An aspartate set among aromatic and aliphatic side chains marks this site on a DUF4440 domain-containing protein from Actinomycetes. A 70-residue minibinder reaches it with its C-terminal tail.

Target sequence, possibly one domain of the protein: MPDTTDVIAAAEARAAALADGDAARLLELLHPDFCWTTHTGQVFDRTDYVRRNTEGVTVWRSQALVDPRVRVVGDTAVLLAEVADVVLGADGEPETFRMPMTQVWVRRGAGWVCLAGHAGPRLTATPTAG

Starting binder: MFDEDIENLSDEELEKYVDEVEKAVKNMEADGKELRVIKPELFARAKNAKDPELGKKLYKKLEKIFDYPN

The two are predicted to dock like this:
């Protein structure tokens, strides 16, 4: 059973649900006790997370997971990745924010749901080698 | 809820307004669609503050207010 593949697929489905503003799909992918810790230490529970990301405050274009790595221990999986979030920024134009991210996924029924996530510090622009 | 003419606020009025926005967002009392409209206006006004040190402080505060869970 390719648990690593299934966890990455679930994380990609969560990213797609953000991009689509799909609150129902987000709720299906989040554990009832879900919480998210942002890069500045703010904590959002499941309801607040979904409302913030689907009711107009945050306007998502995409989230890309870069080089995701998964560690599965029993019914728990830890996903480590850099993410590239594209959201409407301060001037109303799309802006990309990159940061390291840890996500915790757990088995529930036939699938995986996100129990928690933590965003690390936002990365500054990486200079292209000259 | 957020019907101020942001462009014409004094720096002191802007600081108070940002505090009110912060409270509304933290208390889940803010309409997300209304916030989306005022967000670029708030950042622009902070960037153009008469006192540049206050402007920087308010800009960083706005970044925290509009920080998003991902």
């Amino acid at each position: 059973m390719p648990d690593t593949t299934d966890v990455i697929a679930a994380a990609e489905a969560r990213a797609a649900a953000l991009a689509d503003g799909d609150a129902a799909r987000l709720l299906e992918l989040l554990h009832p006790d879900f919480c998210w810790t942002t890069h500045t230490g703010q904590v959002f529970d499941r309801t607040d997370y979904v409302r913030r990301n689907t009711e107009g405050v945050t306007v998502w274009r995409s989230q890309a997971l870069v080089d995701p790595r998964v560690r599965v221990v029993g019914d728990t999986a830890v996903l480590l990745a850099e993410v590239a979030d594209v959201v409407l920024g301060a001037d109303g134009e799309p802006e990309t924010f990159r940061m390291p991210m840890t996500q915790v996924w757990v088995r529930r029924g036939a699938g995986w749901v996100c129990l928690a996530g933590h965003a690390g510090p936002r990365l500054t622009a990486t200079p292209t080698a000259g | 809820m957020f019907d101020e003419d942001i462009e014409n606020l004094s720096d002191e009025e802007l600081e108070k307004y940002v505090d009110e926005v912060e409270k509304a967002v933290k208390n889940m009392e803010a309409d997300g669609k209304e916030l989306r409209v005022i967000k670029p206006e708030l950042f622009a006004r902070a960037k153009n503050a008469k006192d540049p040190e206050l402007g920087k402080k308010l800009y960083k505060k706005l970044e925290k207010i509009f920080d998003y869970p991902n």

Every structure here, and the direction of every change in binding, comes from computation and has not been checked by experiment.

At the start, the target's aspartate, Asp85, forms hydrogen bonds with the binder's Tyr68 and Asn70, while the binder's second helix lies along the target loops bearing Val57 and Ala90. Each mutant is made from the best binder so far, called the current lead.

## Mutant 1: position 66

Benchmarked against the current lead, the Phe66 to Leu mutant ranks lower for predicted binding. Both side chains, in the third helix, only graze the target's Arg52 and Val57, so the contacts do not explain the loss.

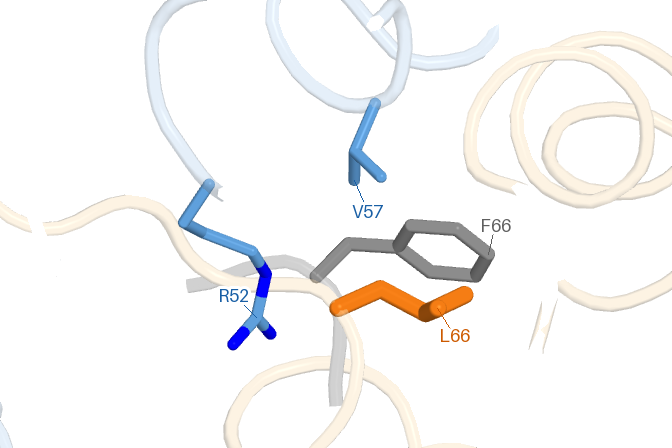
Phe66 to Leu near Arg52 and Val57, with the old side chain gray, the new one orange and target residues blue. Here and below, any dashes link polar atoms that lie close in one sampled model; the text goes by what most predictions agree on, which may be fewer bonds.

## Mutant 2: position 69

The binder carrying Pro69 to Gln is predicted to fall far short of the current lead. The tail proline rests against the target's Trp36, Phe44, Tyr49 and Arg52, whereas the mutant cannot be placed reliably. A polar amide probably suits this largely aromatic pocket poorly.

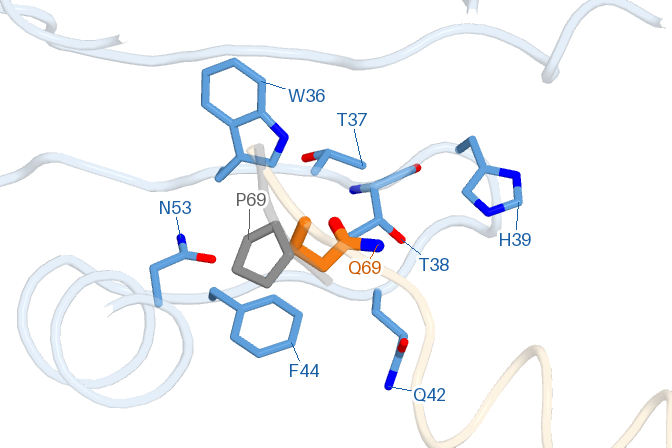
Pro69 to Gln, overlaid on the earlier pose near target Trp36, Phe44 and Asn53.

## Mutant 3: position 28

Met28 to Asp: a much worse binder, by prediction. The loop methionine lies against the target's Asp48, and no dependable complex emerges after the edit. Lost nonpolar contact and repulsion between carboxylates are both plausible causes.

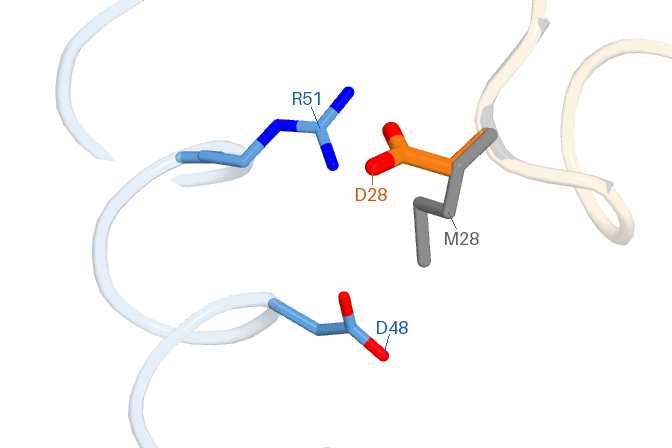
Met28 to Asp, overlaid on the earlier pose beside target Asp48 and Arg51.

## Mutant 4: position 69

Relative to the current lead, Pro69 to Ile is predicted to favor complex formation, and it is carried forward. Isoleucine keeps proline's contacts with the target's Phe44, Tyr49, Arg52 and Asn53, and exchanges Trp36 for Thr38. Its branched hydrocarbon may fill the pocket better.

Elsewhere, the binder's Met28 gains contact with target Arg52, and its Arg36 with target Gly56 and Val57. Hydrogen bonds are lost from binder Ile65 to target Arg52, and from binder Asp67 to target Thr38 and Thr40.

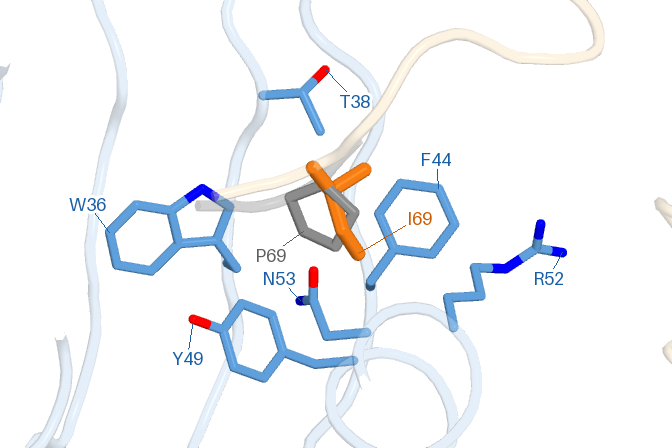
Pro69 to Ile among target Thr38, Phe44, Tyr49 and Arg52.

## Mutant 5: position 67

The Asp67 to Glu mutant ranks about level with the current lead for predicted binding, and aspartate stays. Either tail residue forms a hydrogen bond with the target's His39 and a salt bridge with its Arg122. Glutamate also leans on that histidine, without evident benefit.

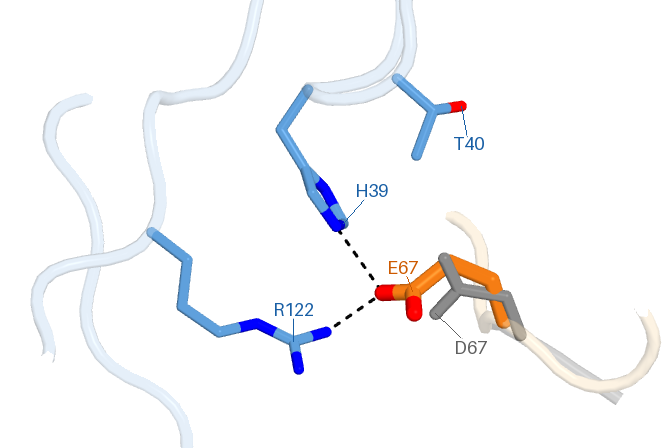
Asp67 to Glu beside target His39, Thr40 and Arg122.

## Mutant 6: position 66

With Phe66 to Leu, now alongside Ile69, the binder greatly underperforms the current lead in modelled binding. Here the phenylalanine sits against the target's Val57, and the leucine mutant finds no convincing placement. The ring may help seat the third helix just before the tail.

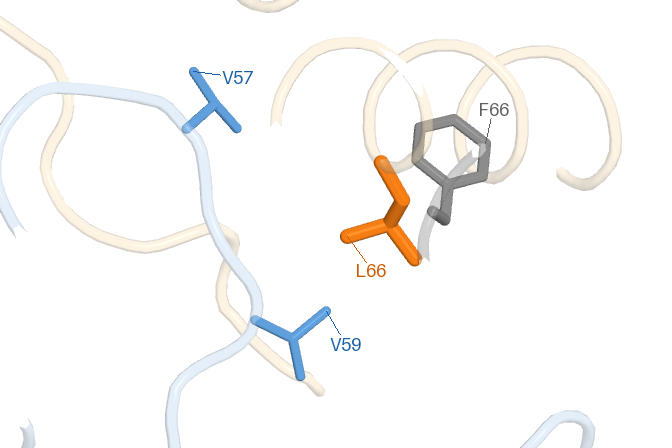
Phe66 to Leu near target Val57 and Val59.

## Mutant 7: positions 28, 68 and 70

Met28 to Trp, Tyr68 to Phe and Asn70 to Trp: a far weaker predicted binder, of uncertain position on the target. In the current lead, Met28 meets the target's Arg51 and Arg52, and Tyr68 bonds to its Asp85. The binder's Asn70 makes hydrogen bonds to target Trp36 and Asp85, and through its backbone to Arg14 and Tyr49. A bulky indole could disrupt that network, but no single edit can be blamed.

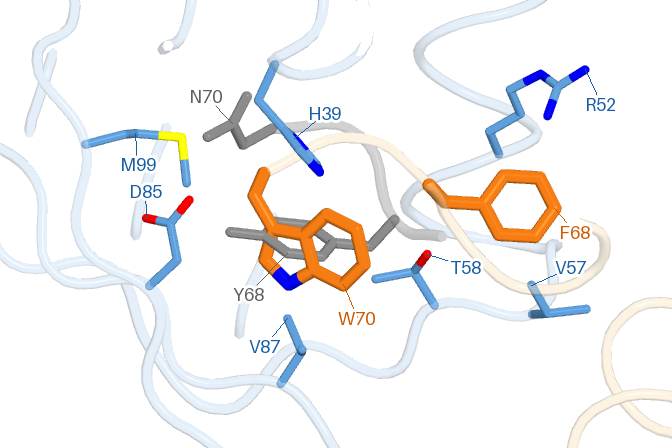
Asn70 to Trp and Tyr68 to Phe, with target Thr58, Asp85, Val87 and Met99.

## Mutant 8: positions 28, 68 and 69

Together, Met28 to Pro, Tyr68 to Pro and Ile69 to Gln are predicted to strongly disfavor complex formation relative to the current lead. Pro68 lacks tyrosine's contacts with the target's Trp60 and Asp85. Gln69 leaves target Tyr49 and Arg52 and bonds to Thr38 and Thr40, while Pro28 trades methionine's packing for a backbone hydrogen bond to target Arg51. The new polar contacts apparently cannot repay what is lost.

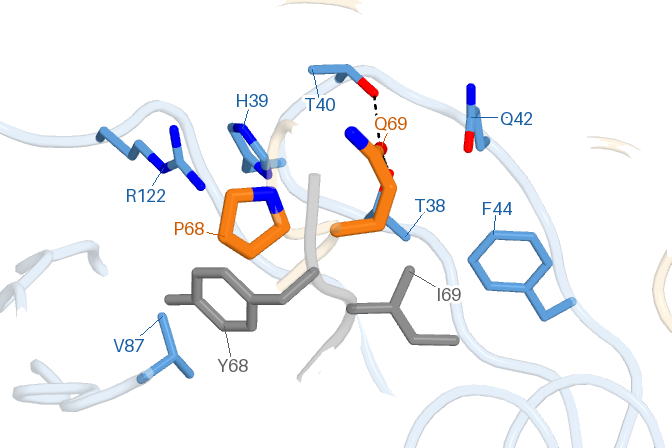
Ile69 to Gln and Tyr68 to Pro, with target Thr38, Thr40, Phe44 and Val87.

## Mutant 9: position 68

Benchmarked against the current lead, the Tyr68 to Phe mutant ranks higher for computed binding and takes its place. The ring still touches the target's Thr58, Trp60, Asp85, Val87 and Phe97 and now reaches Arg122, while binder Asp67 settles against target His39.

The hydrogen bond to target Asp85 disappears with the hydroxyl. Burying a polar group means stripping away its water, and that bond may never have covered the cost. The same edit was present in mutant 7, where its companions evidently masked its value.

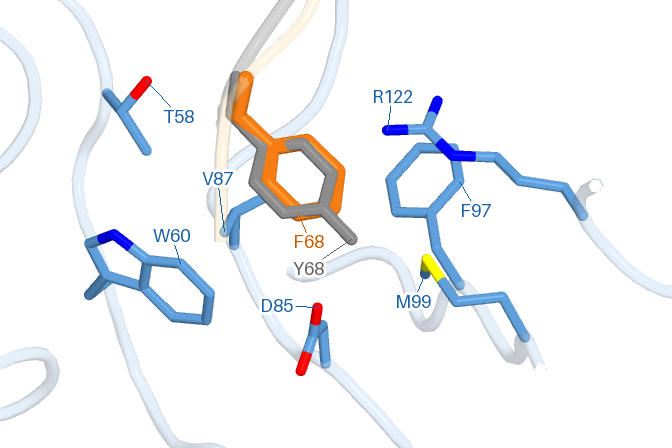
Tyr68 to Phe among target Trp60, Asp85, Val87, Phe97 and Arg122.

## Mutant 10: position 26

The binder carrying Lys26 to Tyr is expected to bind less well than the current lead. Either residue, in the first helix, merely brushes the target's Arg52. Binder Asp67 loses its packing against target His39, but the local contacts offer no clear cause.

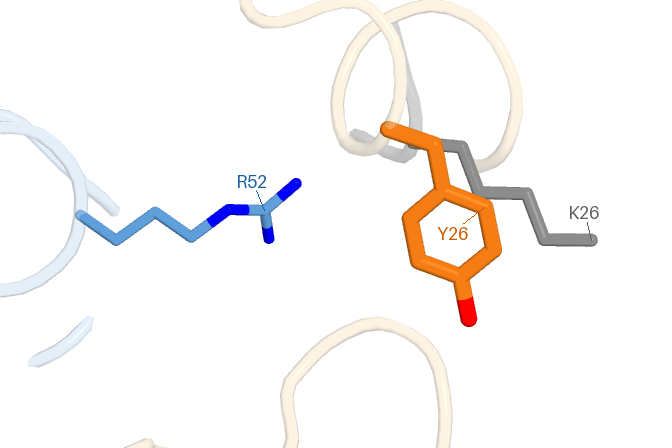
Lys26 to Tyr beside target Arg52.

## Mutant 11: positions 39, 43 and 68

Lys39 to Ile, Phe43 to Tyr and Phe68 to Pro: a much poorer binder in the model. Ile39 still touches the target's Val57 but cannot make lysine's hydrogen bond to the backbone of target Leu88. Either ring at 43 meets target Ala90. Pro68 gives up the target's Trp60, Asp85 and Arg122, so an underfilled pocket may contribute.

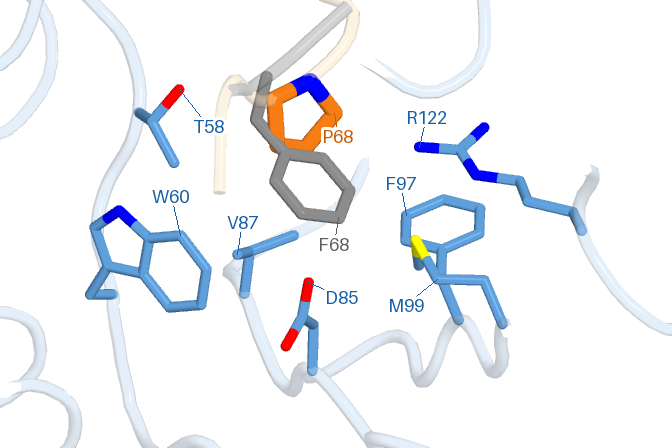
Phe68 to Pro among target Thr58, Trp60, Val87 and Phe97.

## Mutant 12: positions 36, 40 and 43

Relative to the current lead, Arg36 to Phe, Pro40 to Val and Phe43 to Tyr are predicted to favor complex formation, and all three second-helix edits are kept. Phe36 retains contact with the target's Val59 and adds Leu88, giving up Val57 and a hydrogen bond to the Gly56 backbone. Val40 and Tyr43 meet target Asp91 and Ala90, as their predecessors did.

The binder's Met28 also gains target Glu55 and Gly56, and its Lys39 gains target Gly89. Better nonpolar packing or a helix relieved of proline could be responsible, but the contributions cannot be separated.

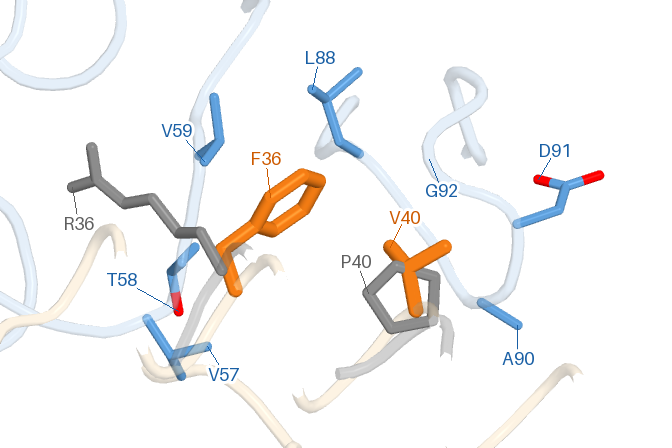
Arg36 to Phe and Pro40 to Val, with target Val59, Leu88, Ala90 and Asp91.

## Mutant 13: position 28

The Met28 to Gly mutant ranks far below the current lead for predicted binding. Methionine spans the target's Arg51, Arg52, Glu55 and Gly56, whereas glycine scarcely reaches Arg51. The backbone hydrogen bond from binder Val25 to target Arg52 also goes. Taken with the aspartate mutant, this suggests a need for a long nonpolar side chain.

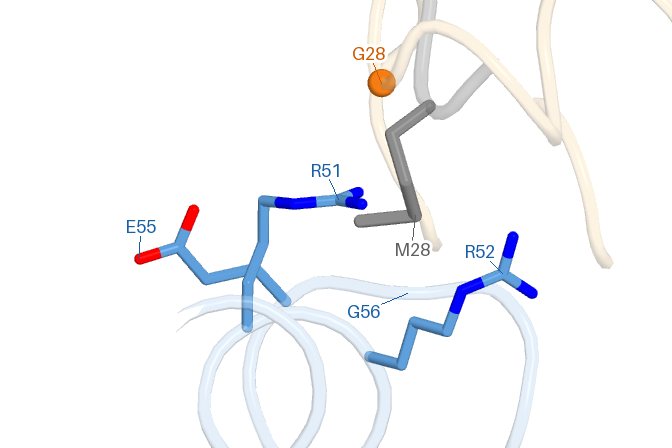
Met28 to Gly beside target Arg51, Arg52, Glu55 and Gly56.

## Mutant 14: positions 40, 67 and 68

Carrying Val40 to Thr, Asp67 to Tyr and Phe68 to Ile, the binder trails the current lead by a wide margin in computed binding. Thr40 shifts from the target's Asp91 to Ala90. Tyr67 spreads over target His39, Thr40, Gln42 and Phe44 but forfeits the salt bridge to Arg122, which binder Glu63 takes up. Ile68 reaches only target Trp60 and Phe97. Losing either the acid or the ring could matter, though neither is isolated here.

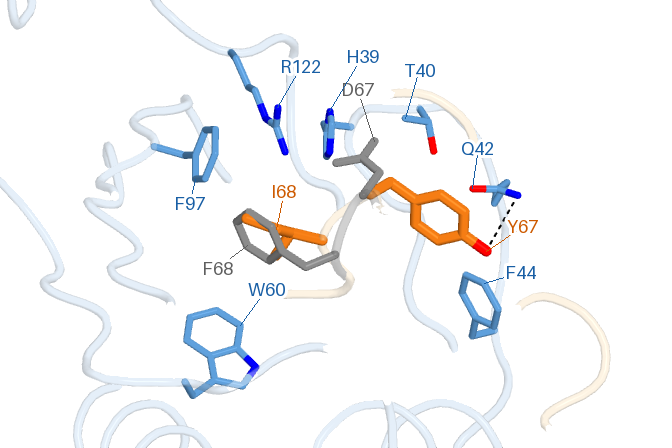
Phe68 to Ile and Asp67 to Tyr, with target His39, Gln42, Trp60, Phe97 and Arg122.

## Mutant 15: position 30

Ala30 to Glu: far weaker predicted binding, with no trustworthy bound arrangement. The loop alanine has no lasting contact with the target, so lost contacts do not explain this. Repulsion from the target's Asp48 or Glu55 is one possibility.

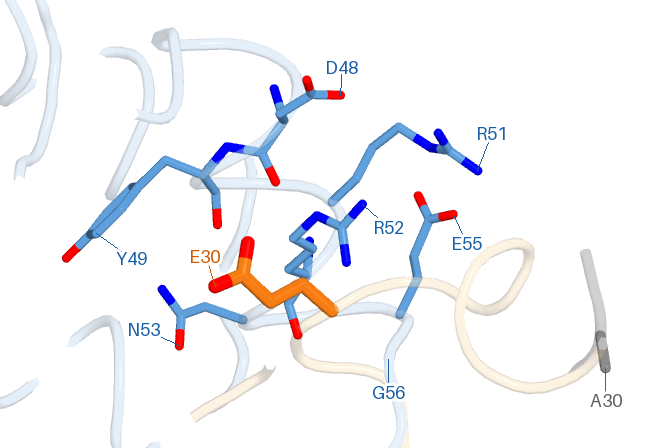
Ala30 to Glu, overlaid on the earlier pose near target Asp48, Arg51, Arg52 and Glu55.

## Mutant 16: position 66

Relative to the current lead, with its revised second helix, Phe66 to Leu is predicted to sharply disfavor complex formation. Phenylalanine again rests on the target's Val57, and the mutant cannot be positioned with confidence. Leucine seems unable to replace the ring's broad surface in any background tested.

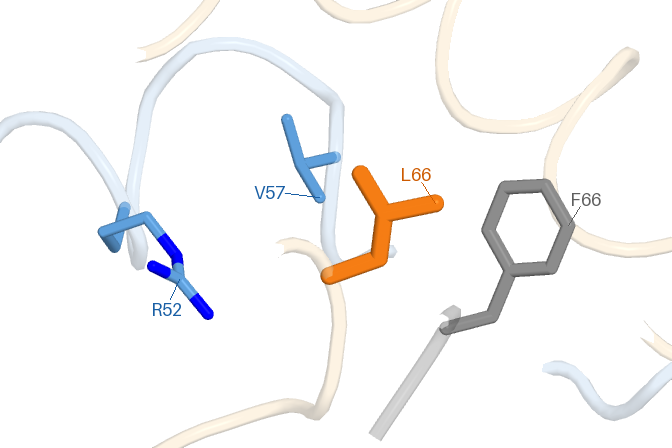
Phe66 to Leu near target Arg52 and Val57.

## Mutant 17: position 32

Benchmarked against the current lead, the Gly32 to Thr mutant ranks far lower for modelled binding. This second-helix glycine forms a backbone-to-backbone hydrogen bond with the target's Glu55, while threonine yields no well-defined complex. A branched side chain may block that close approach or strain the backbone.

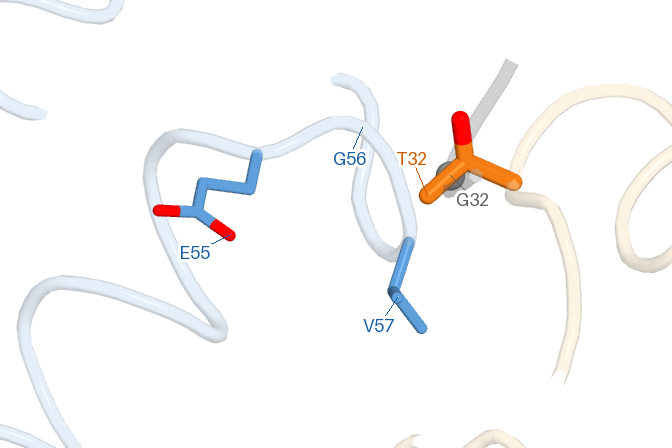
Gly32 to Thr beside target Glu55, Gly56 and Val57.

## Mutant 18: position 68

The binder carrying Phe68 to His is predicted to bind far less well than the current lead. Phenylalanine nestles among the target's Trp60, Val87 and Phe97, but with histidine the binding mode becomes uncertain. The smaller, more polar ring probably suits these walls poorly, even with target Asp85 nearby.

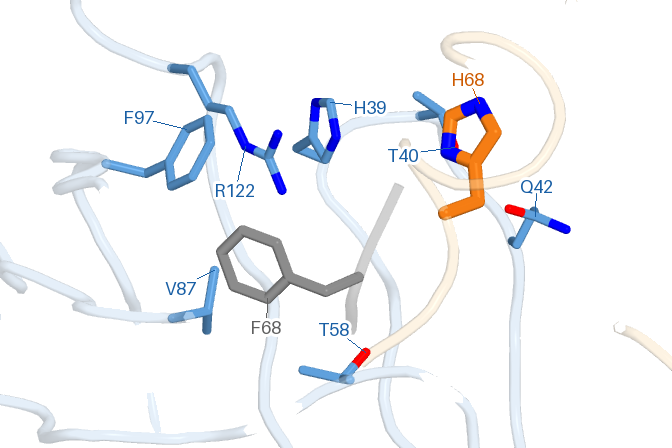
Phe68 to His, overlaid on the earlier pose near target Thr58, Val87, Phe97 and Arg122.

## What the target wants

The best design is mutant 12, which carries Arg36 to Phe, Pro40 to Val, Phe43 to Tyr, Tyr68 to Phe and Pro69 to Ile. Its predicted binding is far better than the starting binder's, and its interface is modelled with confidence.

Final binder: MFDEDIENLSDEELEKYVDEVEKAVKNMEADGKELFVIKVELYARAKNAKDPELGKKLYKKLEKIFDFIN

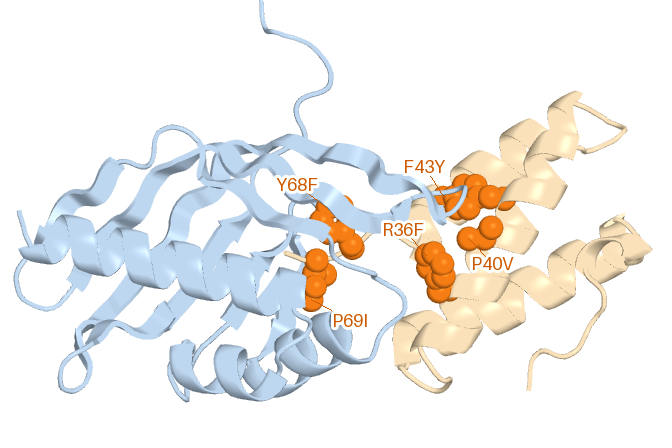
The final complex, with the target pale blue, the binder pale orange and side chains that differ from the start as orange spheres.

The predictions favor a binder tail with two hydrophobic anchors: phenylalanine at 68 against the target's Trp60, Val87 and Phe97, and isoleucine at 69 against its Phe44 and Tyr49. Polar residues flank them. Either acid at 67 pairs with target Arg122, and Asn70, never edited alone, bonds to target Trp36 and Asp85.

Along the target's stretch from Arg51 to Val57, the favored binder residues are methionine at 28, glycine at 32 and phenylalanine at 66. In the second helix, Phe36, Val40 and Tyr43 are favored as a set, with Lys39 bonding to the target's backbone.

The predictions argue against histidine at 68, glutamine at 69, leucine at 66, aspartate or glycine at 28, and threonine at 32. They also disfavor tyrosine at 26 and glutamate at 30, a reminder that a side chain with little direct contact is not necessarily free to change.